The target was a four-helix bundle protein from Gemmatimonadota. Its site was a largely helical surface where leucine and valine side chains lay among charged residues, most of them basic.

Target sequence: MGDFRKLVAWQEAKRLAVLSRDAISTLPRDEAFALGAQWRRAAYSVSLNIAEGATQSSPRQFRRYLEIAKGSLDELQGVLELAEALGYVSGTRLSELRLARTHCARLVTGLTRRIAALSGNASPRNASSGNR

Starting antibody Fv: VH: QVQLQESGPGLVKPSQTLSLTCSFSGFSLSTSVFVVGWIRQPSGKGLEWLAHIYSNDDKYYNPSLKSRLTISKDTSKNQVSLKITSVTAADTAVYFCAHNPSGPLSFEYWGQGTLVTVSS VL: DIQMTQSTSSLSASVGDRVTITCRASQSIDDQLNWYQQKPGKAVKLLIYYADELQSGVPSRFSGSGSGTDYTLTISSLQQEDFATYFCQQRYELPLTFGQGTKLEIK

A model of the two together, with the target as the first chain:
């Protein structure tokens, strides 16, 4: 697949990890092993899974790692909404985190679709039923 | 109203170091999320990406020039700089800086460019 | 490296025409494509990102479409101020690469 550092998706995931680390550092101490731990795990998982997937020799294996990254991005959406509701993040910091998460999610979803199209053409039936 | 202005030497002799500065107005590098890139355009040719730097100081370089390039920021002066060492005639181009305040590598704001000519 | 090809270097059109400009990537870039407008003496302007998303402040007569390797920029009713050079750029991987440009001229 190639050097993961070339992928813009990985650059955005790295940015999301750094932004998350900075935001987590401002949480109350009692959140360090609660919300902070869940947040850190999800944020780091995005970049690490993109990197590991990109080193695989097959598109199907890359897709497996990208699906894990996508799950972590979905979890981060919930983490950010909860952090806002609890009053931990707001303003520019929250906007920056949301934008970075959304950019990662779009890049990962696109990569996942591209890989599925390359490897699977055995059954086009689901395409016609999906328009409903 | 975000504005970018490149400044550079105009004329540089072969083997010297080309130094370029991008100055910003309408936003602050010290308080903003950004990516700033340098792109060049040789006369009558297409655009070539050279390097970019993020607000968190992550830096990326075009591999074809990587050992010759240094990108840096000085947030106290509200500037981003690019140095290109050991220049040749192939480095003659209009040099642009460009910026996107909110996302990846879709450059929303560009300077007007500065011509640099490498000539003996 | 991903090569971006704009097969038409120059295109002539009249005010009011519908114009399409094409861009092809040497591999699938997964909608990671920007369109820019360049005029002499003016700053380059971002028109479209993510292949089909209109940048804020860009007139609705501009639109982007395509997927995989093939992308188009469309101007639905050409205006006087639209005569310029148009570049595509991929952001799928580094190095970032641009098409060579399509110059849109008044005819």

Numbering runs sequentially along each chain. Binder residues carry the label VH or VL, and unlabelled residues belong to the target. Initially, CDR-H2 met Gln11, Lys14 and Arg15, CDR-H3 touched Val8 and His103, and CDR-L3 formed backbone hydrogen bonds with Lys6 and Val8.

Each round modified the incumbent, the best design so far. All structures and changes in binding came from computation rather than measurement.

## Round 1: VH Pro104His

VH Pro104His versus the incumbent gave the incumbent a large predicted binding advantage. The CDR-H3 proline had rested against His103, whereas the variant could not be placed reliably. Proline restricts its backbone, so a larger, more flexible histidine may have disturbed the loop's shape.

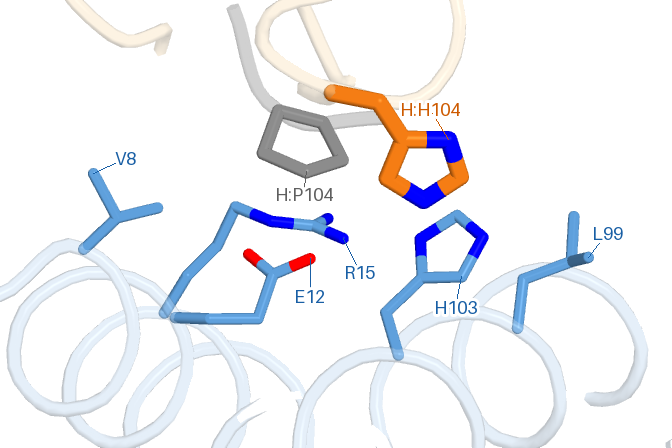
VH Pro104His near Val8 and His103, with the old side chain gray, the new one orange and target residues blue. Each close-up shows one of several predicted models, with close polar atoms joined by dashes; the text counts only contacts that most of the models share.

## Round 2: VH Asp58Lys and VH Ser102Asn

After VH Asp58Lys and VH Ser102Asn, predicted affinity fell far below the incumbent's. VH Asp58 had formed a salt bridge with Lys14, while VH Ser102 had grazed Leu99 and His103. No dependable complex emerged. Reversing a charge beside a lysine plausibly caused repulsion, although neither substitution was tested alone.

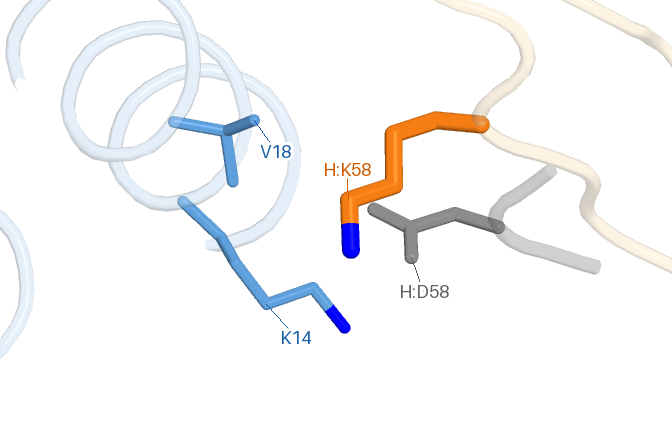
VH Asp58Lys with Lys14 and Val18.

## Round 3: VH Ser102Glu and VH Ser106Glu

When VH Ser102Glu and VH Ser106Glu were introduced, the modelled complex was tighter, and the variant became the incumbent. Neither serine had engaged the target much. Now VH Glu102 made backbone-mediated hydrogen bonds with His103 and Arg106, and VH Glu106 formed a salt bridge with Arg106. VL Asp31 also paired with Arg113. Together, the added acids appeared to complement this basic helix.

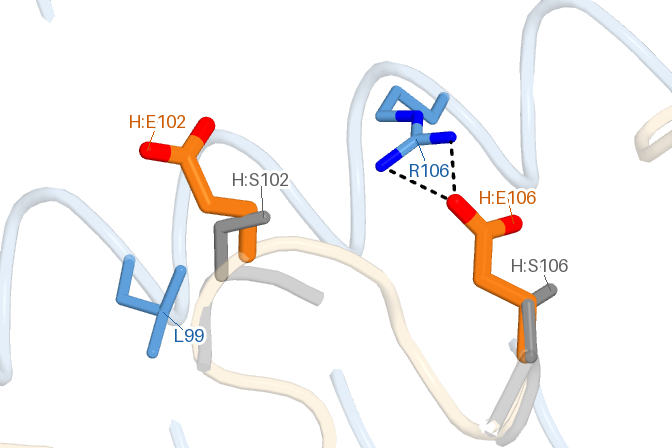
VH Ser102Glu and VH Ser106Glu with Leu99 and Arg106, the old binder overlaid on the new pose.

## Round 4: VH Gly103Tyr

Set against the incumbent, VH Gly103Tyr was at a disadvantage in predicted binding. Glycine had brushed His103 and Arg106. Tyrosine leaned on Arg106, and VH Pro104 gained contact with Glu12. These added contacts did not explain the loss; perhaps the loop depended on glycine's small size or backbone freedom.

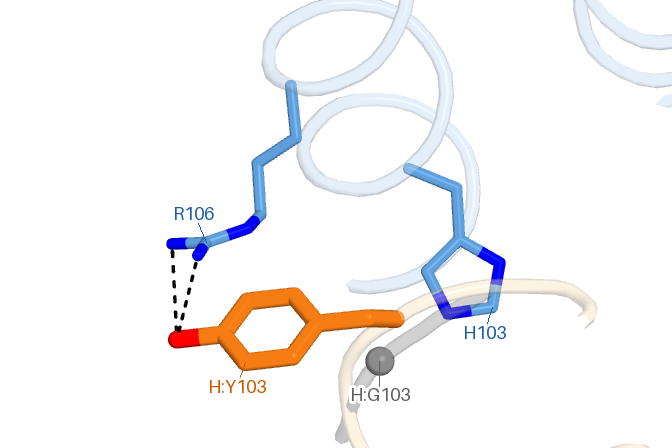
VH Gly103Tyr with His103 and Arg106.

## Round 5: VH Gly103Tyr and VL Gln32Leu

After VH Gly103Tyr was combined with VL Gln32Leu, the binder showed a large computed loss in affinity relative to the incumbent. The tyrosine touched Arg106 and Arg132, and the leucine settled on Leu107, which glutamine had only skimmed. However, VH Pro104 and VL Arg91 both lost contact with Leu107. Since the tyrosine alone had cost less, the leucine probably added to the damage, possibly by displacing these neighbours.

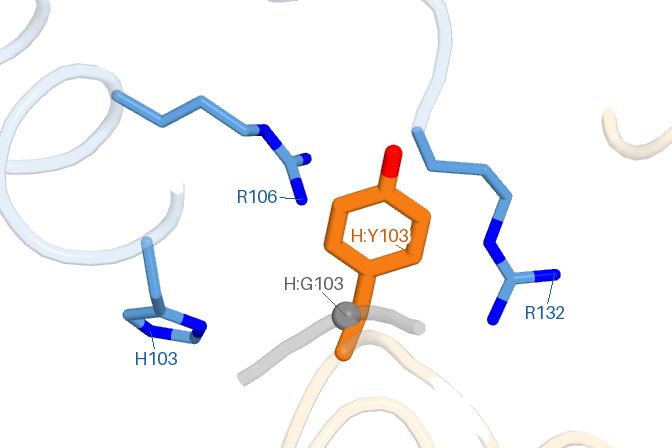
VH Gly103Tyr with His103, Arg106 and Arg132.

## Round 6: VH Gly103Ala and VL Leu94Pro

With VH Gly103Ala and VL Leu94Pro, the complex was predicted to be much weaker, and its geometry was uncertain. VL Leu94 had contacted Val8 and Gln11 while bonding backbone to backbone with Lys6. Proline lacks an amide hydrogen and could have disrupted that pairing, though replacing the CDR-H3 glycine may also have hurt.

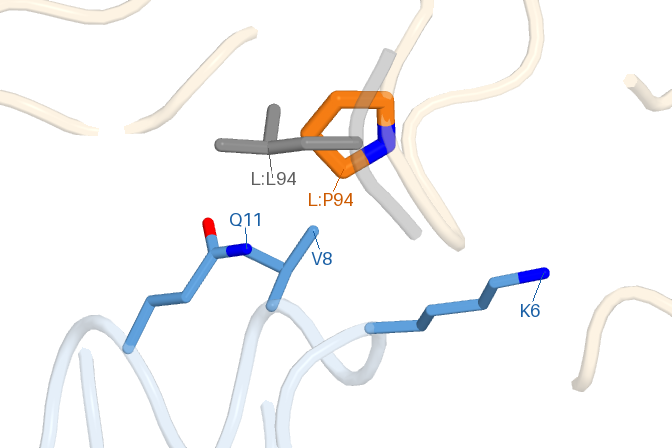
VL Leu94Pro with Lys6, Val8 and Gln11.

## Round 7: VH Asn56Asp and VL Glu93Asp

Against VH Asn56Asp and VL Glu93Asp, the incumbent held a wide advantage in computed binding. VH Asn56 had hydrogen-bonded to Arg15, and VL Glu93 had lain along Lys6 and Leu7. Aspartates looked reasonable near these basic residues, yet no trustworthy arrangement was found. The contacts left this result unexplained.

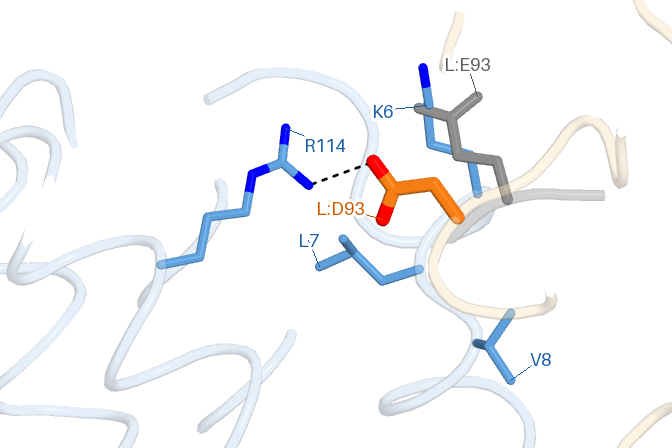
VL Glu93Asp with Lys6, Leu7, Val8 and Arg114.

## Round 8: VH Tyr60Arg and VL Tyr50Lys

After VH Tyr60Arg and VL Tyr50Lys, the binder showed a large gain in predicted affinity, and both were carried forward. In CDR-H2, arginine replaced simple packing against Gln11 with a hydrogen bond, despite the like charge of nearby Lys14. In CDR-L2, tyrosine had bonded to the backbone of Arg106 and Leu107 and touched Gly110, whereas lysine scarcely reached Arg106.

Three salt bridges also vanished: VH Asp58 with Arg15, VH Glu106 with Arg106, and VL Asp31 with Arg113. The new hydrogen bond may have helped, but the contacts did not account for so large a gain.

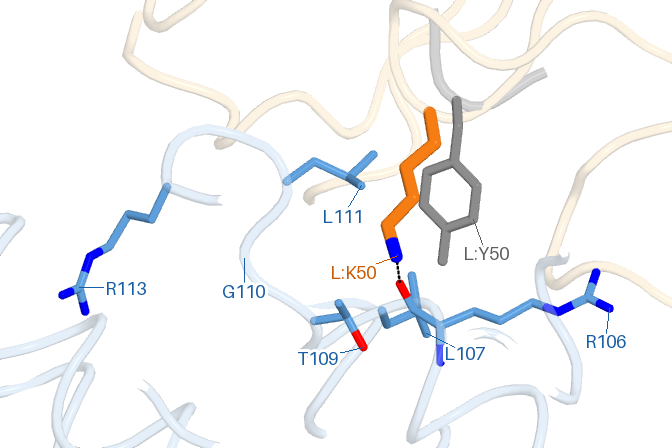
VL Tyr50Lys with Arg106, Leu107, Gly110 and Arg113.

## Round 9: VL Arg91Asp

When VL Arg91Asp was introduced, the modelled complex was tighter, making this the incumbent. The CDR-L3 arginine had rested on Leu107, while aspartate only brushed Val8 and Arg106. The binder shifted, gaining a backbone hydrogen bond between VH Thr31 and Thr92. VH Asn56 traded its hydrogen bond to Arg15 for packing, and VH Tyr54 left Glu12. Less positive charge near Arg106 was a plausible benefit, though the shift itself may have mattered.

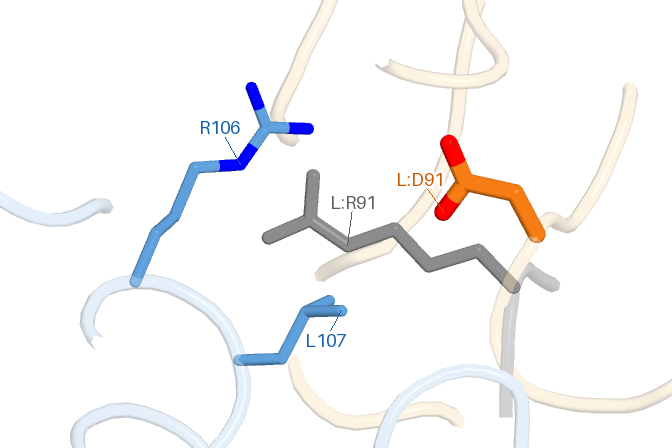
VL Arg91Asp with Arg106 and Leu107.

## Round 10: VH Thr31Ser and VH Asn56Tyr

VH Thr31Ser with VH Asn56Tyr left the predicted binding advantage with the incumbent. Both positions kept their backbone hydrogen bonds, to Thr92 and Glu96 respectively. The tyrosine stayed on Leu19 but exchanged contact with Arg15 for a hydrogen bond to Asp22. VH Tyr54 regained Glu12, while VL Asp30 lost Gly110. These trades offered no clear cause.

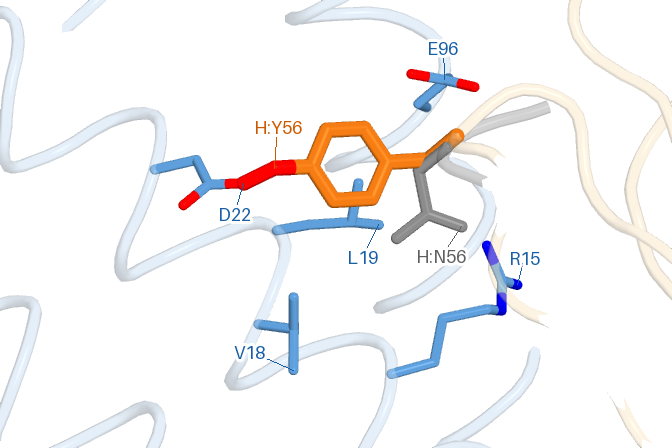
VH Asn56Tyr with Arg15, Leu19, Asp22 and Glu96.

## Round 11: VH Tyr54Glu and VH Leu105Asn

After VH Tyr54Glu and VH Leu105Asn, computed affinity dropped steeply from the incumbent's, and the binder's position was unresolved. The tyrosine had lain against Arg15 and the leucine against Val8. Both replacements were smaller and more polar, so lost packing at either position could have been responsible.

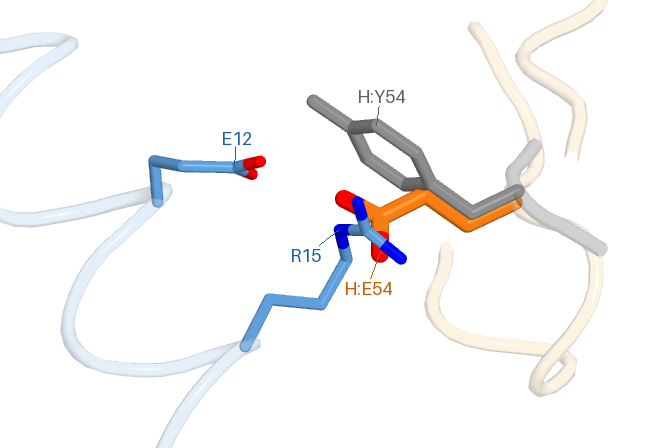
VH Tyr54Glu with Glu12 and Arg15, the variant overlaid on the earlier design's pose.

## Round 12: VH Leu105Met and VL Tyr92Gln

Introducing VH Leu105Met and VL Tyr92Gln made the predicted complex much weaker. Methionine only grazed Val8, where leucine had packed. Glutamine preserved the backbone bond to Val8 but lost the tyrosine's contacts with Leu7 and Leu111. The binder shifted, and CDR-L1 lost contacts with Gly110 and Arg114. Backbone pairing apparently needed support from well-fitted nonpolar side chains.

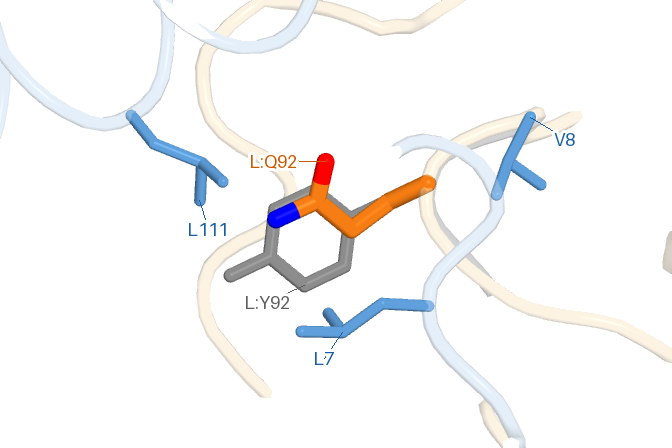
VL Tyr92Gln with Leu7, Val8 and Leu111.

## Round 13: VH Glu102Tyr

VH Glu102Tyr versus the incumbent was roughly a tie in predicted binding, so glutamate stayed. Both residues rested on Leu99. Tyrosine also reached Arg132, while VL Ser28 lost its hydrogen bond to Arg114. In this background, the position did not seem to require a negative charge.

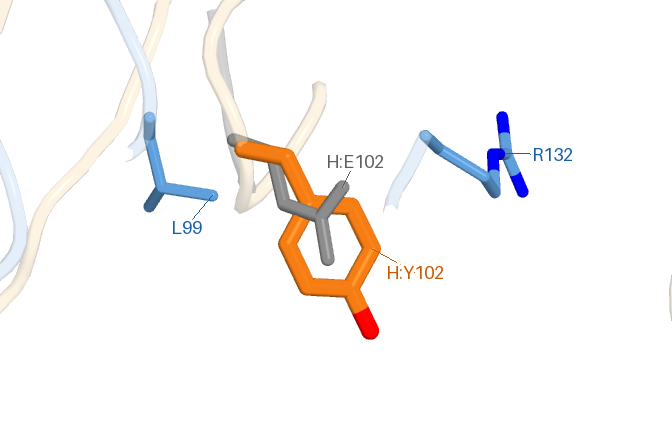
VH Glu102Tyr with Leu99 and Arg132.

## Round 14: VH Asp58Ser and VL Tyr92Lys

After VH Asp58Ser and VL Tyr92Lys, expected affinity was far below the incumbent's. The binder adopted a different pose, with VH position 58 moving from Arg15 to Arg98. VL Lys92 lay loosely by Ser90, Gly91 and Thr92, without the tyrosine's hold on Leu7, Val8 and Leu111. A charge probably suited that nonpolar patch poorly, although the serine may have contributed.

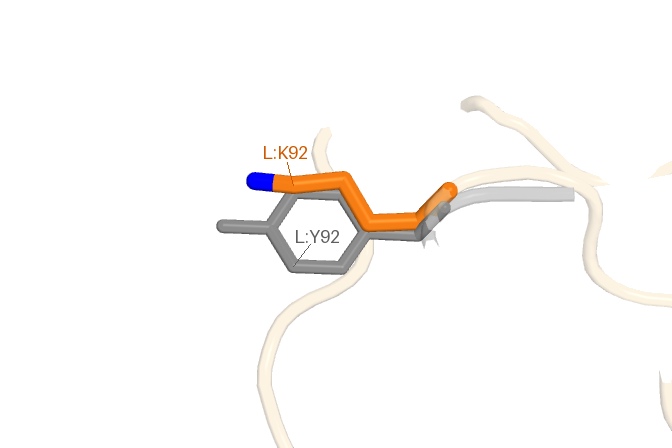
VL Tyr92Lys, with the old binder overlaid on the new pose.

## Round 15: VH Pro104Ser and VL Asp52Tyr

When VH Pro104Ser and VL Asp52Tyr were introduced, the modelled complex was weaker. Serine still touched His103, while tyrosine found no lasting partner where aspartate had skimmed Ser129. The salt bridge from VH Glu106 to Arg106, present again in the incumbent, disappeared. A looser CDR-H3 would fit both proline replacements, but this pair did not isolate the cause.

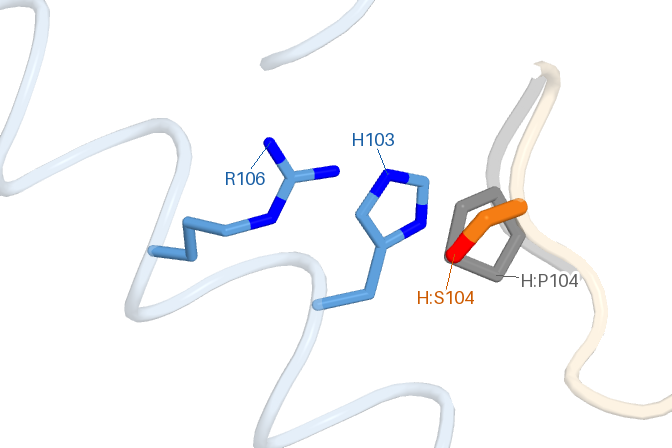
VH Pro104Ser with His103 and Arg106.

## The resulting design

The best design came from round 9 and was predicted to bind far better than the start. It carried VH Tyr60Arg, VH Ser102Glu, VH Ser106Glu, VL Tyr50Lys and VL Arg91Asp.

Final sequence: VH: QVQLQESGPGLVKPSQTLSLTCSFSGFSLSTSVFVVGWIRQPSGKGLEWLAHIYSNDDKRYNPSLKSRLTISKDTSKNQVSLKITSVTAADTAVYFCAHNPEGPLEFEYWGQGTLVTVSS VL: DIQMTQSTSSLSASVGDRVTITCRASQSIDDQLNWYQQKPGKAVKLLIYKADELQSGVPSRFSGSGSGTDYTLTISSLQQEDFATYFCQQDYELPLTFGQGTKLEIK

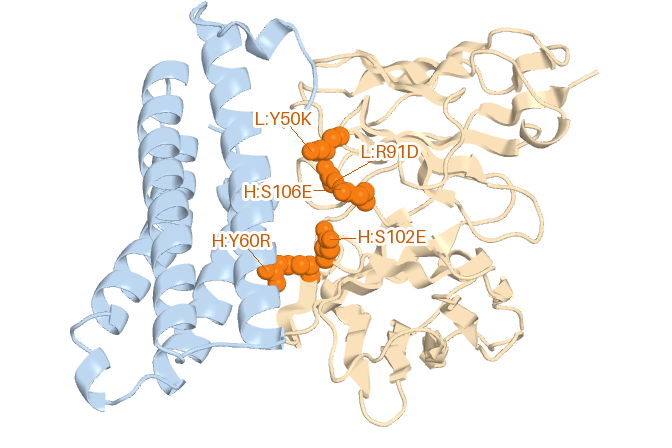
The final complex, with the target pale blue, the binder pale orange and side chains changed from the start as orange spheres.

The predictions favored a nonpolar core, with aromatic VL Tyr92 against Leu7 and Leu111, and VH Leu105 and VL Leu94 against Val8, secured by CDR-L3 backbone bonds to Lys6 and Val8. Beside His103, they preferred compact VH Gly103 and rigid VH Pro104.

Around that core, they favored acids near Arg106, at VL position 91 and, as part of a pair, VH position 106. VH position 102 accepted glutamate or tyrosine against Leu99. VH Arg60, bonding to Gln11, was favored jointly with VL Lys50, while VH Tyr54, VH Asn56 and VH Asp58 were best retained around Arg15.

The predictions argued against adding bulk at VH positions 103 and 104. Paired substitutions also cautioned against making the core polar or placing proline in the CDR-L3 segment that met the target's backbone. Extra contacts alone were a poor guide to predicted affinity.